The target is S-crystallin 3 from Hypsibius exemplaris.

Target sequence: MSRIVSSQGPKTAPKPNLVTAAPSFRLYYFNIKARGEVIRLIFHAVGAKFDDVRVEDSTGWAKLKTDMPLRTLPTLEFDGMQLGQTMSIARYLALEFGLRGQGVYEQALVDSAAETADDLLSDFLEVVFIDRNSKKAEAKRNFVEHILPQTLQQLDRYQKQHSSEYGYIVGNGLTFADLAVYNVLDQILTSGMIELGYYQRFRYPTELRKRIMTHGGLMRYLNNRPRTKI

Starting nanobody, numbered sequentially along the chain: QVQLQESGGGLVQAGGSLRLSCAASGSNISGYAMDWDRQAPGKQRELVATITTFGATNYADSVKGRFTISRDNAKNTVYLQMNSLKPEDTAVYYCNALKMEKRDDFDFYWGQGTQVTVSS

Co-folded model of the target and the binder:
């Protein structure tokens, strides 16, 4: 049994759970990593309970779609509310769980890094799903030889400018930006698009991966999560 | 929409080989990432092998070195070559197709499955 969510302040707190922990959070996403995975990583980084609802196919999605506030996934349900859009969900949870950064300026820097990771994920997914055969090899080459290393160089410079601790992109602690970066690096690596040692050229990516892979709660999830193609 | 039909399953002795085919219709598979999953009686469906639109592959540890996924976009077909089969490989094998239509809008389809039985 985990968690009674309680608050001594304003009436924003959910009611305490009964004897068995019913999740106060329910995440709907497809049974893939893609953009939904960063939200799962946030939950596991802090050991928060949630119902990880994985939609298995288009027939299942069609049955749920009109119930979702933006008719999209991911959707997070909590306290009778529904919140869509990956980065909005991630920022909300990061604030609740202390993964958002300290103060308005640090939070802006965290947001900028997270959006950079989301842009890289978008570029990656477009390559993975490119339909035109005549463009596939060039798109993959452009991504691997130009887009990816340029973004990683930018993240290295950004980390050096905004953090004194390797493995954190901003400040002196884990934020959802680090999880967003880890997520895209992991998906690129497991796609087979790059070799295992590719990230060793880049200090922040290397140290981030070490930190995440030795994090107890994240390690348990990463080792036991459903294995999916993306 | 794409429709998927698996074939090539059957009964085989341990150490034997089978080749599964997944024939697609209704749409061209060139824009789809494809996989083979399997489900043994009383167990959860598990991913066996994947192949991206550009031909990169990945395998479950339990089948690595024994199974090979391939695609022939001209024939609109995906294959699973299964060598050195073990009784533990006994399952219904399903083909799956995944395409990204837009940001976080995926088309996700399954075939009907084909039974593979590996006898001791």
């Amino acid at each position: 049994m985990s968690r009674i969510v309680s608050s001594q302040g304003p009436k924003t707190a959910p009611k305490p759970n009964l004897v068995t922990a019913a999740p106060s959070f329910r995440l709907y996403y497809f049974n893939i990593k893609a953009r939904g995975e960063v939200i799962r990583l946030i939950f596991h980084a802090v050991g928060a309970k949630f119902d990880d609802v994985r939609v298995e196919d288009s027939t299942g999605w069609a049955k749920l779609k009109t119930d979702m506030p933006l008719r999209t996934l991911p959707t997070l349900e909590f306290d009778g509310m529904q919140l869509g859009q990956t980065m909005s969900i991630a920022r909300y949870l990061a604030l609740e769980f202390g993964l958002r950064g300290q103060g308005v300026y640090e939070q802006a820097l965290v947001d900028s890094a997270a959006e950079t990771a989301d842009d890289l994920l978008s570029d990656f997914l477009e390559v993975v799903f490119i339909d035109r055969n005549s463009k596939k090899a060039e798109a993959k080459r452009n991504f691997v030889e130009h887009i990816l290393p340029q973004t990683l160089q930018q993240l290295d410079r950004y980390q050096k400018q905004h953090s004194s601790e390797y493995g954190y992109i901003v400040g002196n602690g884990l934020t959802f930006a680090d999880l967003a970066v880890y997520n895209v690096l992991d998906q690129i690596l497991t796609s087979g698009m790059i070799e295992l040692g590719y990230y060793q050229r880049f200090r922040y990516p290397t140290e981030l991966r070490k930190r995440i892979m030795t994090h107890g709660g994240l390690m348990r999830y990463l080792n036991n999560r459903p294995r999916t193609k993306i | 929409q794409v429709q998927l039909q698996e074939s090539g399953g059957g009964l085989v002795q341990a150490g034997g080989s089978l080749r599964l085919s997944c024939a697609a219709s209704g749409s061209n598979i060139s824009g789809y990432a494809m996989d083979w999953d399997r489900q043994a009686p009383g167990k959860q469906r598990e991913l066996v092998a994947t192949i991206t639109t550009f031909g990169a592959t990945n395998y479950a540890d339990s089948v690595k070195g024994r199974f090979t996924i391939s695609r022939d976009n001209a024939k609109n077909t995906v294959y699973l070559q299964m060598n050195s089969l073990k009784p533990e490989d006994t399952a219904v094998y399903y083909c799956n197709a995944l395409k990204m239509e837009k940001r976080d809008d995926f088309d996700f389809y399954w075939g009907q499955g084909t039974q593979v039985t590996v006898s001791s």

All structures and changes in binding described here are computational predictions, not laboratory measurements.

## Step 1: positions 53, 106 and 108

With T53E, F106L and F108E, the nanobody is a far poorer predicted binder than the starting design. In CDR2, E53 forms a salt bridge with target K136 but gives up threonine's hydrogen bonds and its contact with target F129. In CDR3, L106 keeps only target F30 from a hydrophobic patch that includes I32 and F129, while E108 loses the backbone hydrogen bonding to target S58. The binder also settles differently, so one new charge pair apparently cannot offset the wider disruption.

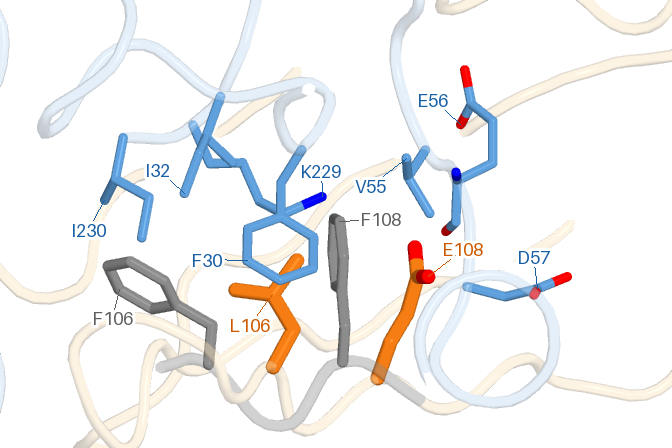
F106L and F108E near target F30, I32, E56 and D57, with old side chains in gray, new ones in orange and target residues in blue. Dashes in these pictures mark polar contacts in a single prediction; the description keeps to bonds found in a majority of the models.

## Step 2: positions 35, 54, 59 and 96

The combination D35E, F54W, Y59D and N96G underperforms the starting design in silico. E35 preserves CDR1's salt bridge to target K229, and D59 keeps a backbone hydrogen bond to target R227. Glycine, however, has no side chain to replace N96's hydrogen bond to K229. The bulkier W54 trades target V127 and K140 for S191. Either loss could contribute.

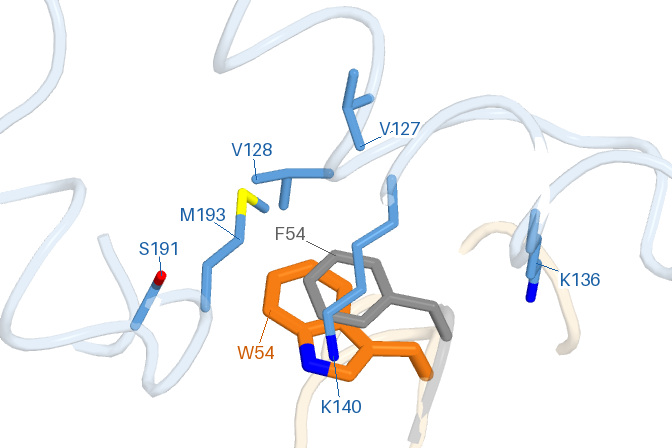
F54W among target V127, V128, K140, S191 and M193.

## Step 3: positions 53 and 104

T53S and D104I leave predicted binding about the same. Serine retains threonine's hydroxyl and bonds to the backbone of target I130 as well as V128. In CDR3, I104 rests against target T72, whereas the aspartate made only glancing contacts. Binder R103 loses its salt bridge to target D118, so gains and losses may cancel. Neither mutation is kept.

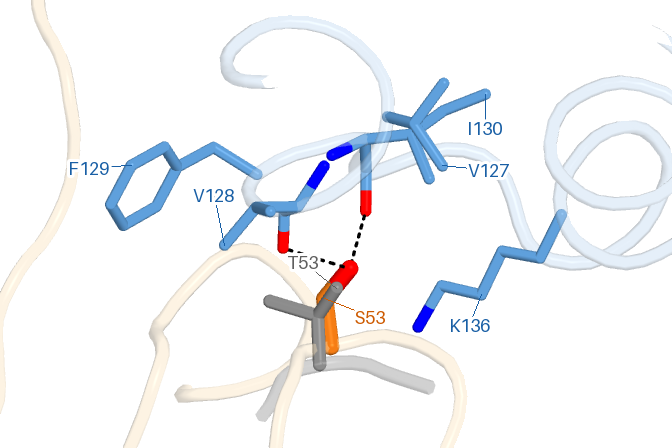
T53S beside target V128, F129, I130 and K136.

## Step 4: positions 53 and 106

A much poorer predicted binder results from T53K and F106W. Tryptophan covers more hydrophobic surface than phenylalanine, adding target A34, L125 and I230. But K53 loses the hydrogen bonds to target V128 and K136, bonding instead to the I130 backbone, and binder S30 and G31 lose bonds to target D131. A long, charged residue may fit poorly at 53, although the tryptophan could share responsibility.

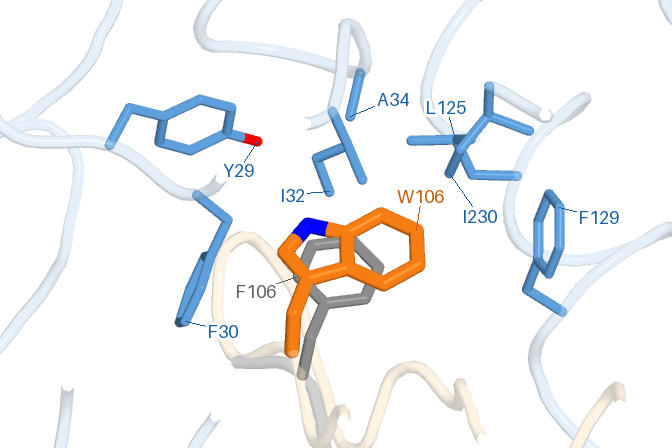
F106W among target F30, I32, A34, L125, F129 and I230.

## Step 5: positions 30, 35 and 59

Together, S30K, D35I and Y59Q underperform the starting design by a wide margin in silico. In CDR1, K30 only grazes target D131 and K136, both of which serine hydrogen-bonded. I35 still touches target K229 but cannot pair with its charge, and binder N96 and L98 also lose their hold on that lysine. Q59 makes no lasting contact. Leaving K229 without its polar partners is a plausible cost.

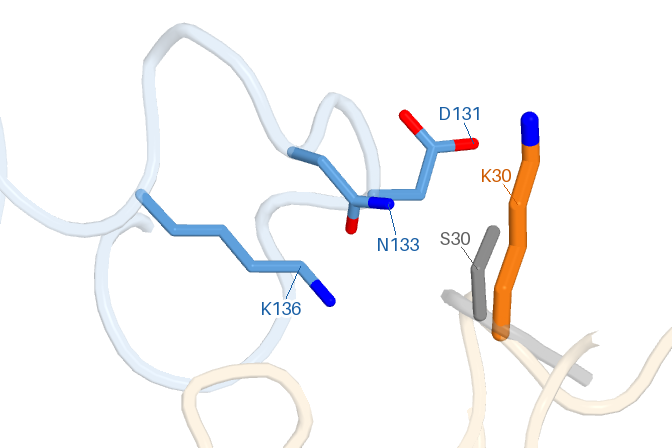
S30K near target D131, N133 and K136.

## Step 6: positions 33 and 108

A33I with F108I gives a better predicted binder than the starting design. In CDR1, alanine reached only target K229, whereas isoleucine extends to the hydrophobic V128 and F129 and probably fills spare room. I108 exchanges target I32 and E56 for F30 and, unlike the earlier glutamate, preserves the backbone hydrogen bonding to S58. Both mutations carry forward in what is now the current lead.

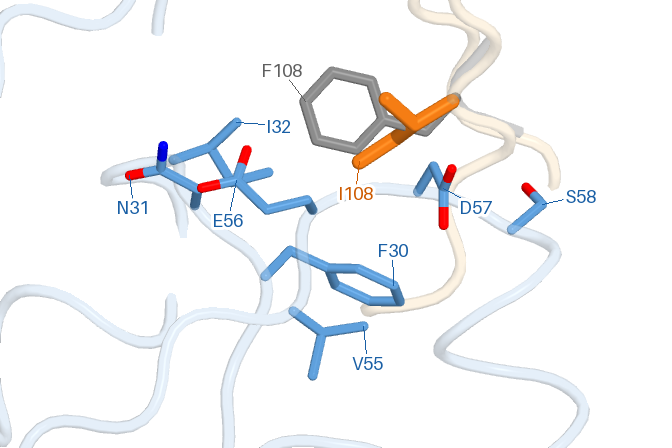
F108I beside target F30, I32, E56, D57 and S58.

## Step 7: positions 30, 56 and 102

Adding S30D, A56I and K102G yields a design that outperforms the current lead in silico. In CDR2, I56 lies against target G192, where alanine merely brushed S191, and binder F54 picks up target V127 and K136. D30 loses serine's hydrogen bond to target D131, and CDR3 position 102 has no lasting contact before or after. Improved CDR2 packing is one possible explanation. All three mutations enter the current lead.

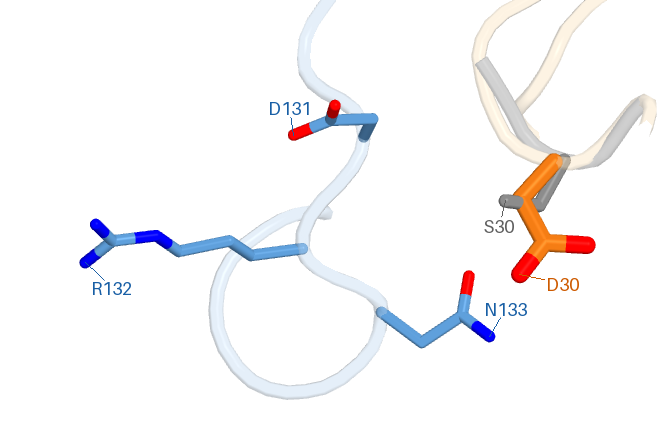
S30D near target D131, R132 and N133.

## Step 8: positions 31, 54, 103 and 106

G31H, F54H, R103W and F106V make a poorer predicted binder than the current lead. H31 gains contact with target D131, and H54 hydrogen-bonds to the target V127 backbone while losing I130, K140 and M193. W103 stays against target R35 but cannot form arginine's salt bridge with D118. V106 retains only target F30, as leucine did, suggesting that smaller aliphatic side chains cannot span this patch.

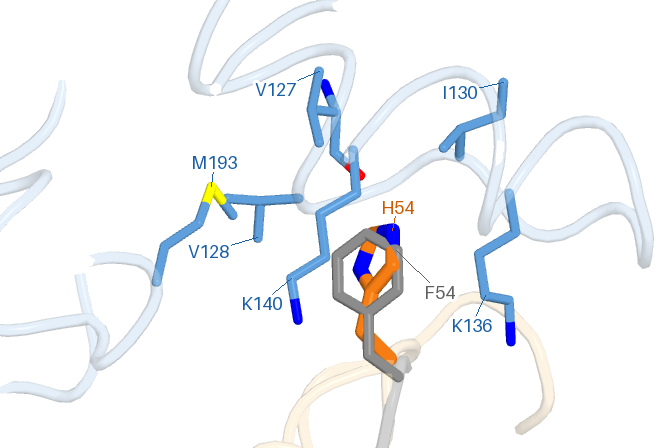
F54H among target V127, V128, I130, K136, K140 and M193.

## Step 9: positions 35, 56, 104 and 109

In silico, D35F, I56K, D104E and Y109F fall far below the current lead. F35 removes the salt bridge to target K229, and binder N96 again loses its hydrogen bond there. K56 replaces contact with target G192 with a positive charge near target K140. E104 remains peripheral, and F109 touches target S58 just as tyrosine did. The electrostatic changes at 35 and 56 are the likelier causes.

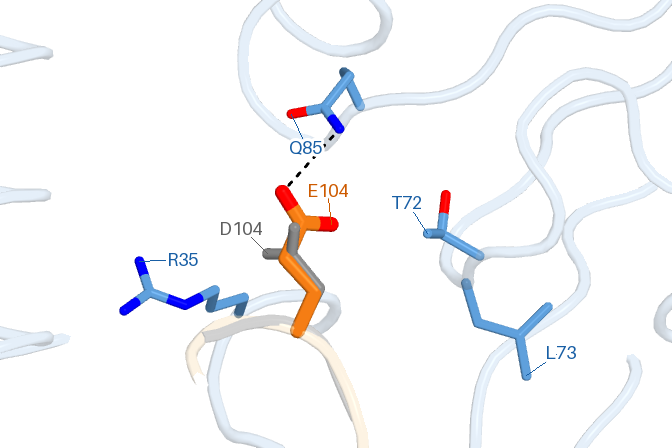
D104E near target R35, T72, L73 and Q85.

## Step 10: positions 100 and 104

The design carrying M100Y and D104N roughly matches the current lead in silico. In CDR3, tyrosine meets the same target residues as methionine, namely L125, E126 and F129, so this site seems to accept either large side chain. N104, like aspartate, only skims the target. The current lead is unchanged.

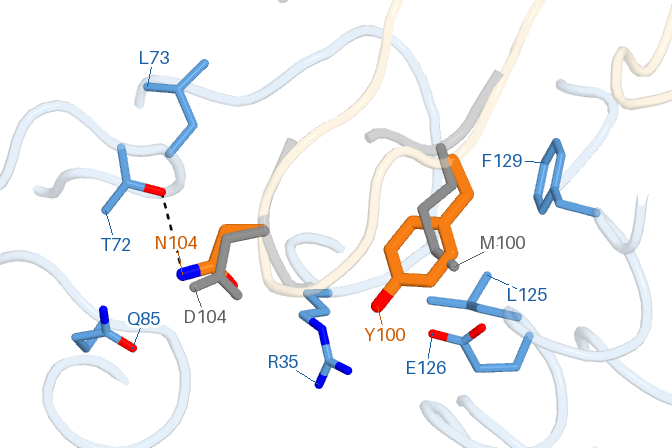
M100Y and D104N with target R35, T72, L73, L125, E126 and F129.

## Step 11: positions 54, 100 and 104

F54H, M100Y and D104N again give a predicted binder on a par with the current lead, and are not kept. Only F54H distinguishes this design from the previous one, so histidine appears roughly neutral here. Its polar ring loses target I130 and M193 but gains V128 and a hydrogen bond to the K136 backbone.

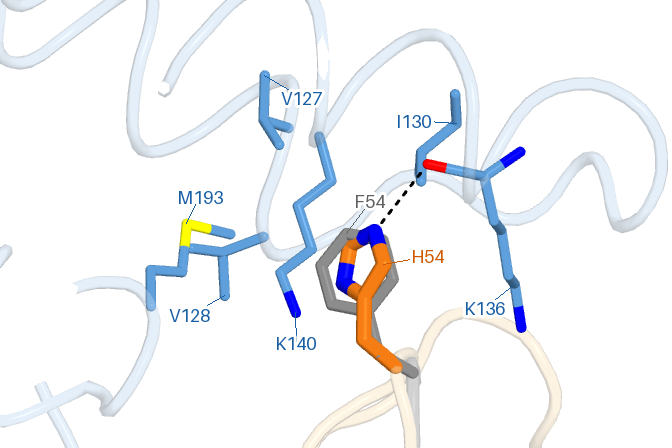
F54H beside target V127, V128, K136 and K140.

## Step 12: positions 33 and 54

Predicted binding holds about level with I33L and F54I. Leucine reproduces isoleucine's contacts with target V128, F129 and K229. I54 keeps only target K136 and K140, while binder I56 takes up contact with target M193, perhaps compensating. An aromatic ring at 54 thus seems dispensable. The current lead stays.

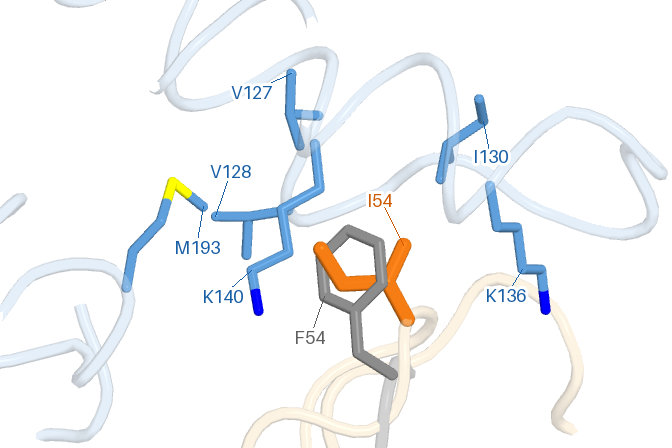
F54I near target V127, I130, K136, K140 and M193.

## Step 13: positions 35, 54, 96 and 103

D35M, F54Q, N96E and R103E produce a far poorer predicted binder than the current lead. M35 hardly reaches target K229, and E96 makes no lasting contact despite a charge that could complement that lysine. E103 pairs with target R35 but sits near the like-charged D118. The binder moves on the target, and Q54 leaves phenylalanine's site to bond with the backbone of target I130 and D131. Losing both polar partners of K229 may contribute to the displacement.

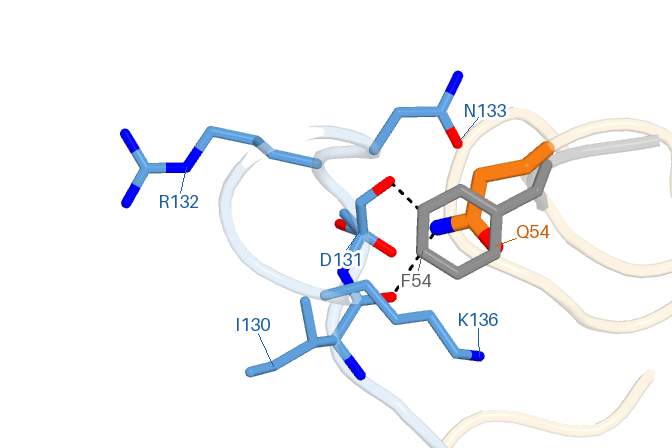
F54Q near target I130, D131 and N133, with the old binder laid onto the new pose.

## Step 14: positions 52, 53, 54 and 107

With T52N, T53S, F54H and D107G, the nanobody outperforms the current lead in silico. S53 adds a hydrogen bond to the target I130 backbone, and H54 bonds to that of V127 while staying against K136 and K140. Binder D30 now forms a salt bridge with target K136. N52 and G107 have only marginal contacts. T53S and F54H each appeared earlier without a gain, so the benefit may depend on the combination. All four join the current lead.

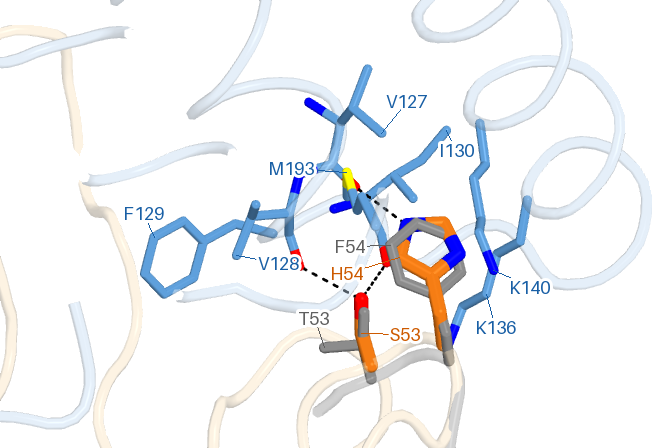
F54H and T53S along target V127, V128, F129, I130, K136 and K140.

## Step 15: positions 96 and 104

N96L with D104S underperforms the current lead in silico, and by a large margin. Leucine cannot make asparagine's hydrogen bond to target K229, and S104 loses aspartate's contact with target T72. The binder repositions, separating its D30 from target K136 and its I33 from target V128. Since position 104 tolerated isoleucine and asparagine, N96L is the stronger suspect.

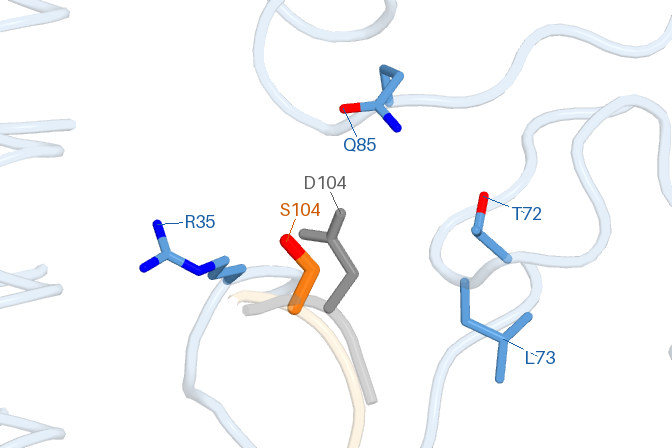
D104S near target R35, T72, L73 and Q85.

## What the target asks of a binder

The best design comes from step 14 and is a far better predicted binder than the start, with a confidently modelled interface. It carries S30D, A33I, T52N, T53S, F54H, A56I, K102G, D107G and F108I.

Final sequence: QVQLQESGGGLVQAGGSLRLSCAASGSNIDGYIMDWDRQAPGKQRELVATINSHGITNYADSVKGRFTISRDNAKNTVYLQMNSLKPEDTAVYYCNALKMEGRDDFGIYWGQGTQVTVSS

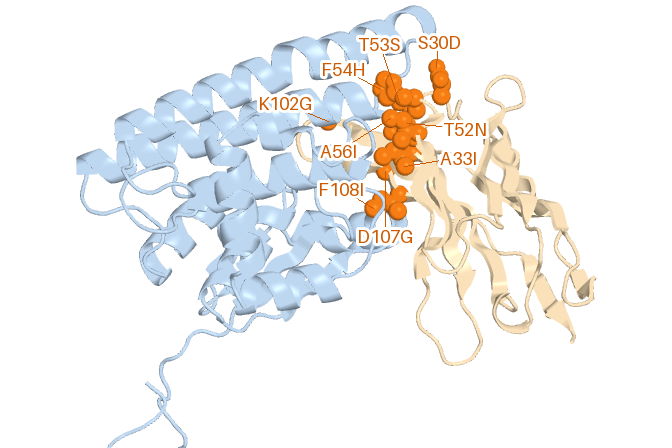
The final complex, with the target in pale blue, the binder in pale orange and side chains that differ from the start as orange spheres.

Although mutations were always tested in groups, the predictions most consistently favor keeping binder D35 and N96 as polar partners for target K229. Every design that changes either underperforms in silico.

They also favor hydrophobic coverage of target V128 and F129 by isoleucine or leucine at binder position 33, with L98 and methionine or tyrosine at 100 also meeting F129. Phenylalanine at 106 suits the patch around target F30 and I32, where smaller and larger replacements appear only in poorer predicted binders. Isoleucine fits at 56, against target G192 and M193, and at 108, where the backbone bonds to target S58.

Along target V127 to K140, the predictions favor a small hydroxyl side chain at binder position 53, histidine, phenylalanine or isoleucine at 54, and aspartate at 30 near K136. Arginine at 103 is the safer choice beside target D118, while 104 allows some variety. The changes to avoid, on this computed evidence, are long charged residues at 53, lysine at 30 or 56, glutamate at 108, and anything that strips target K229 of its partners.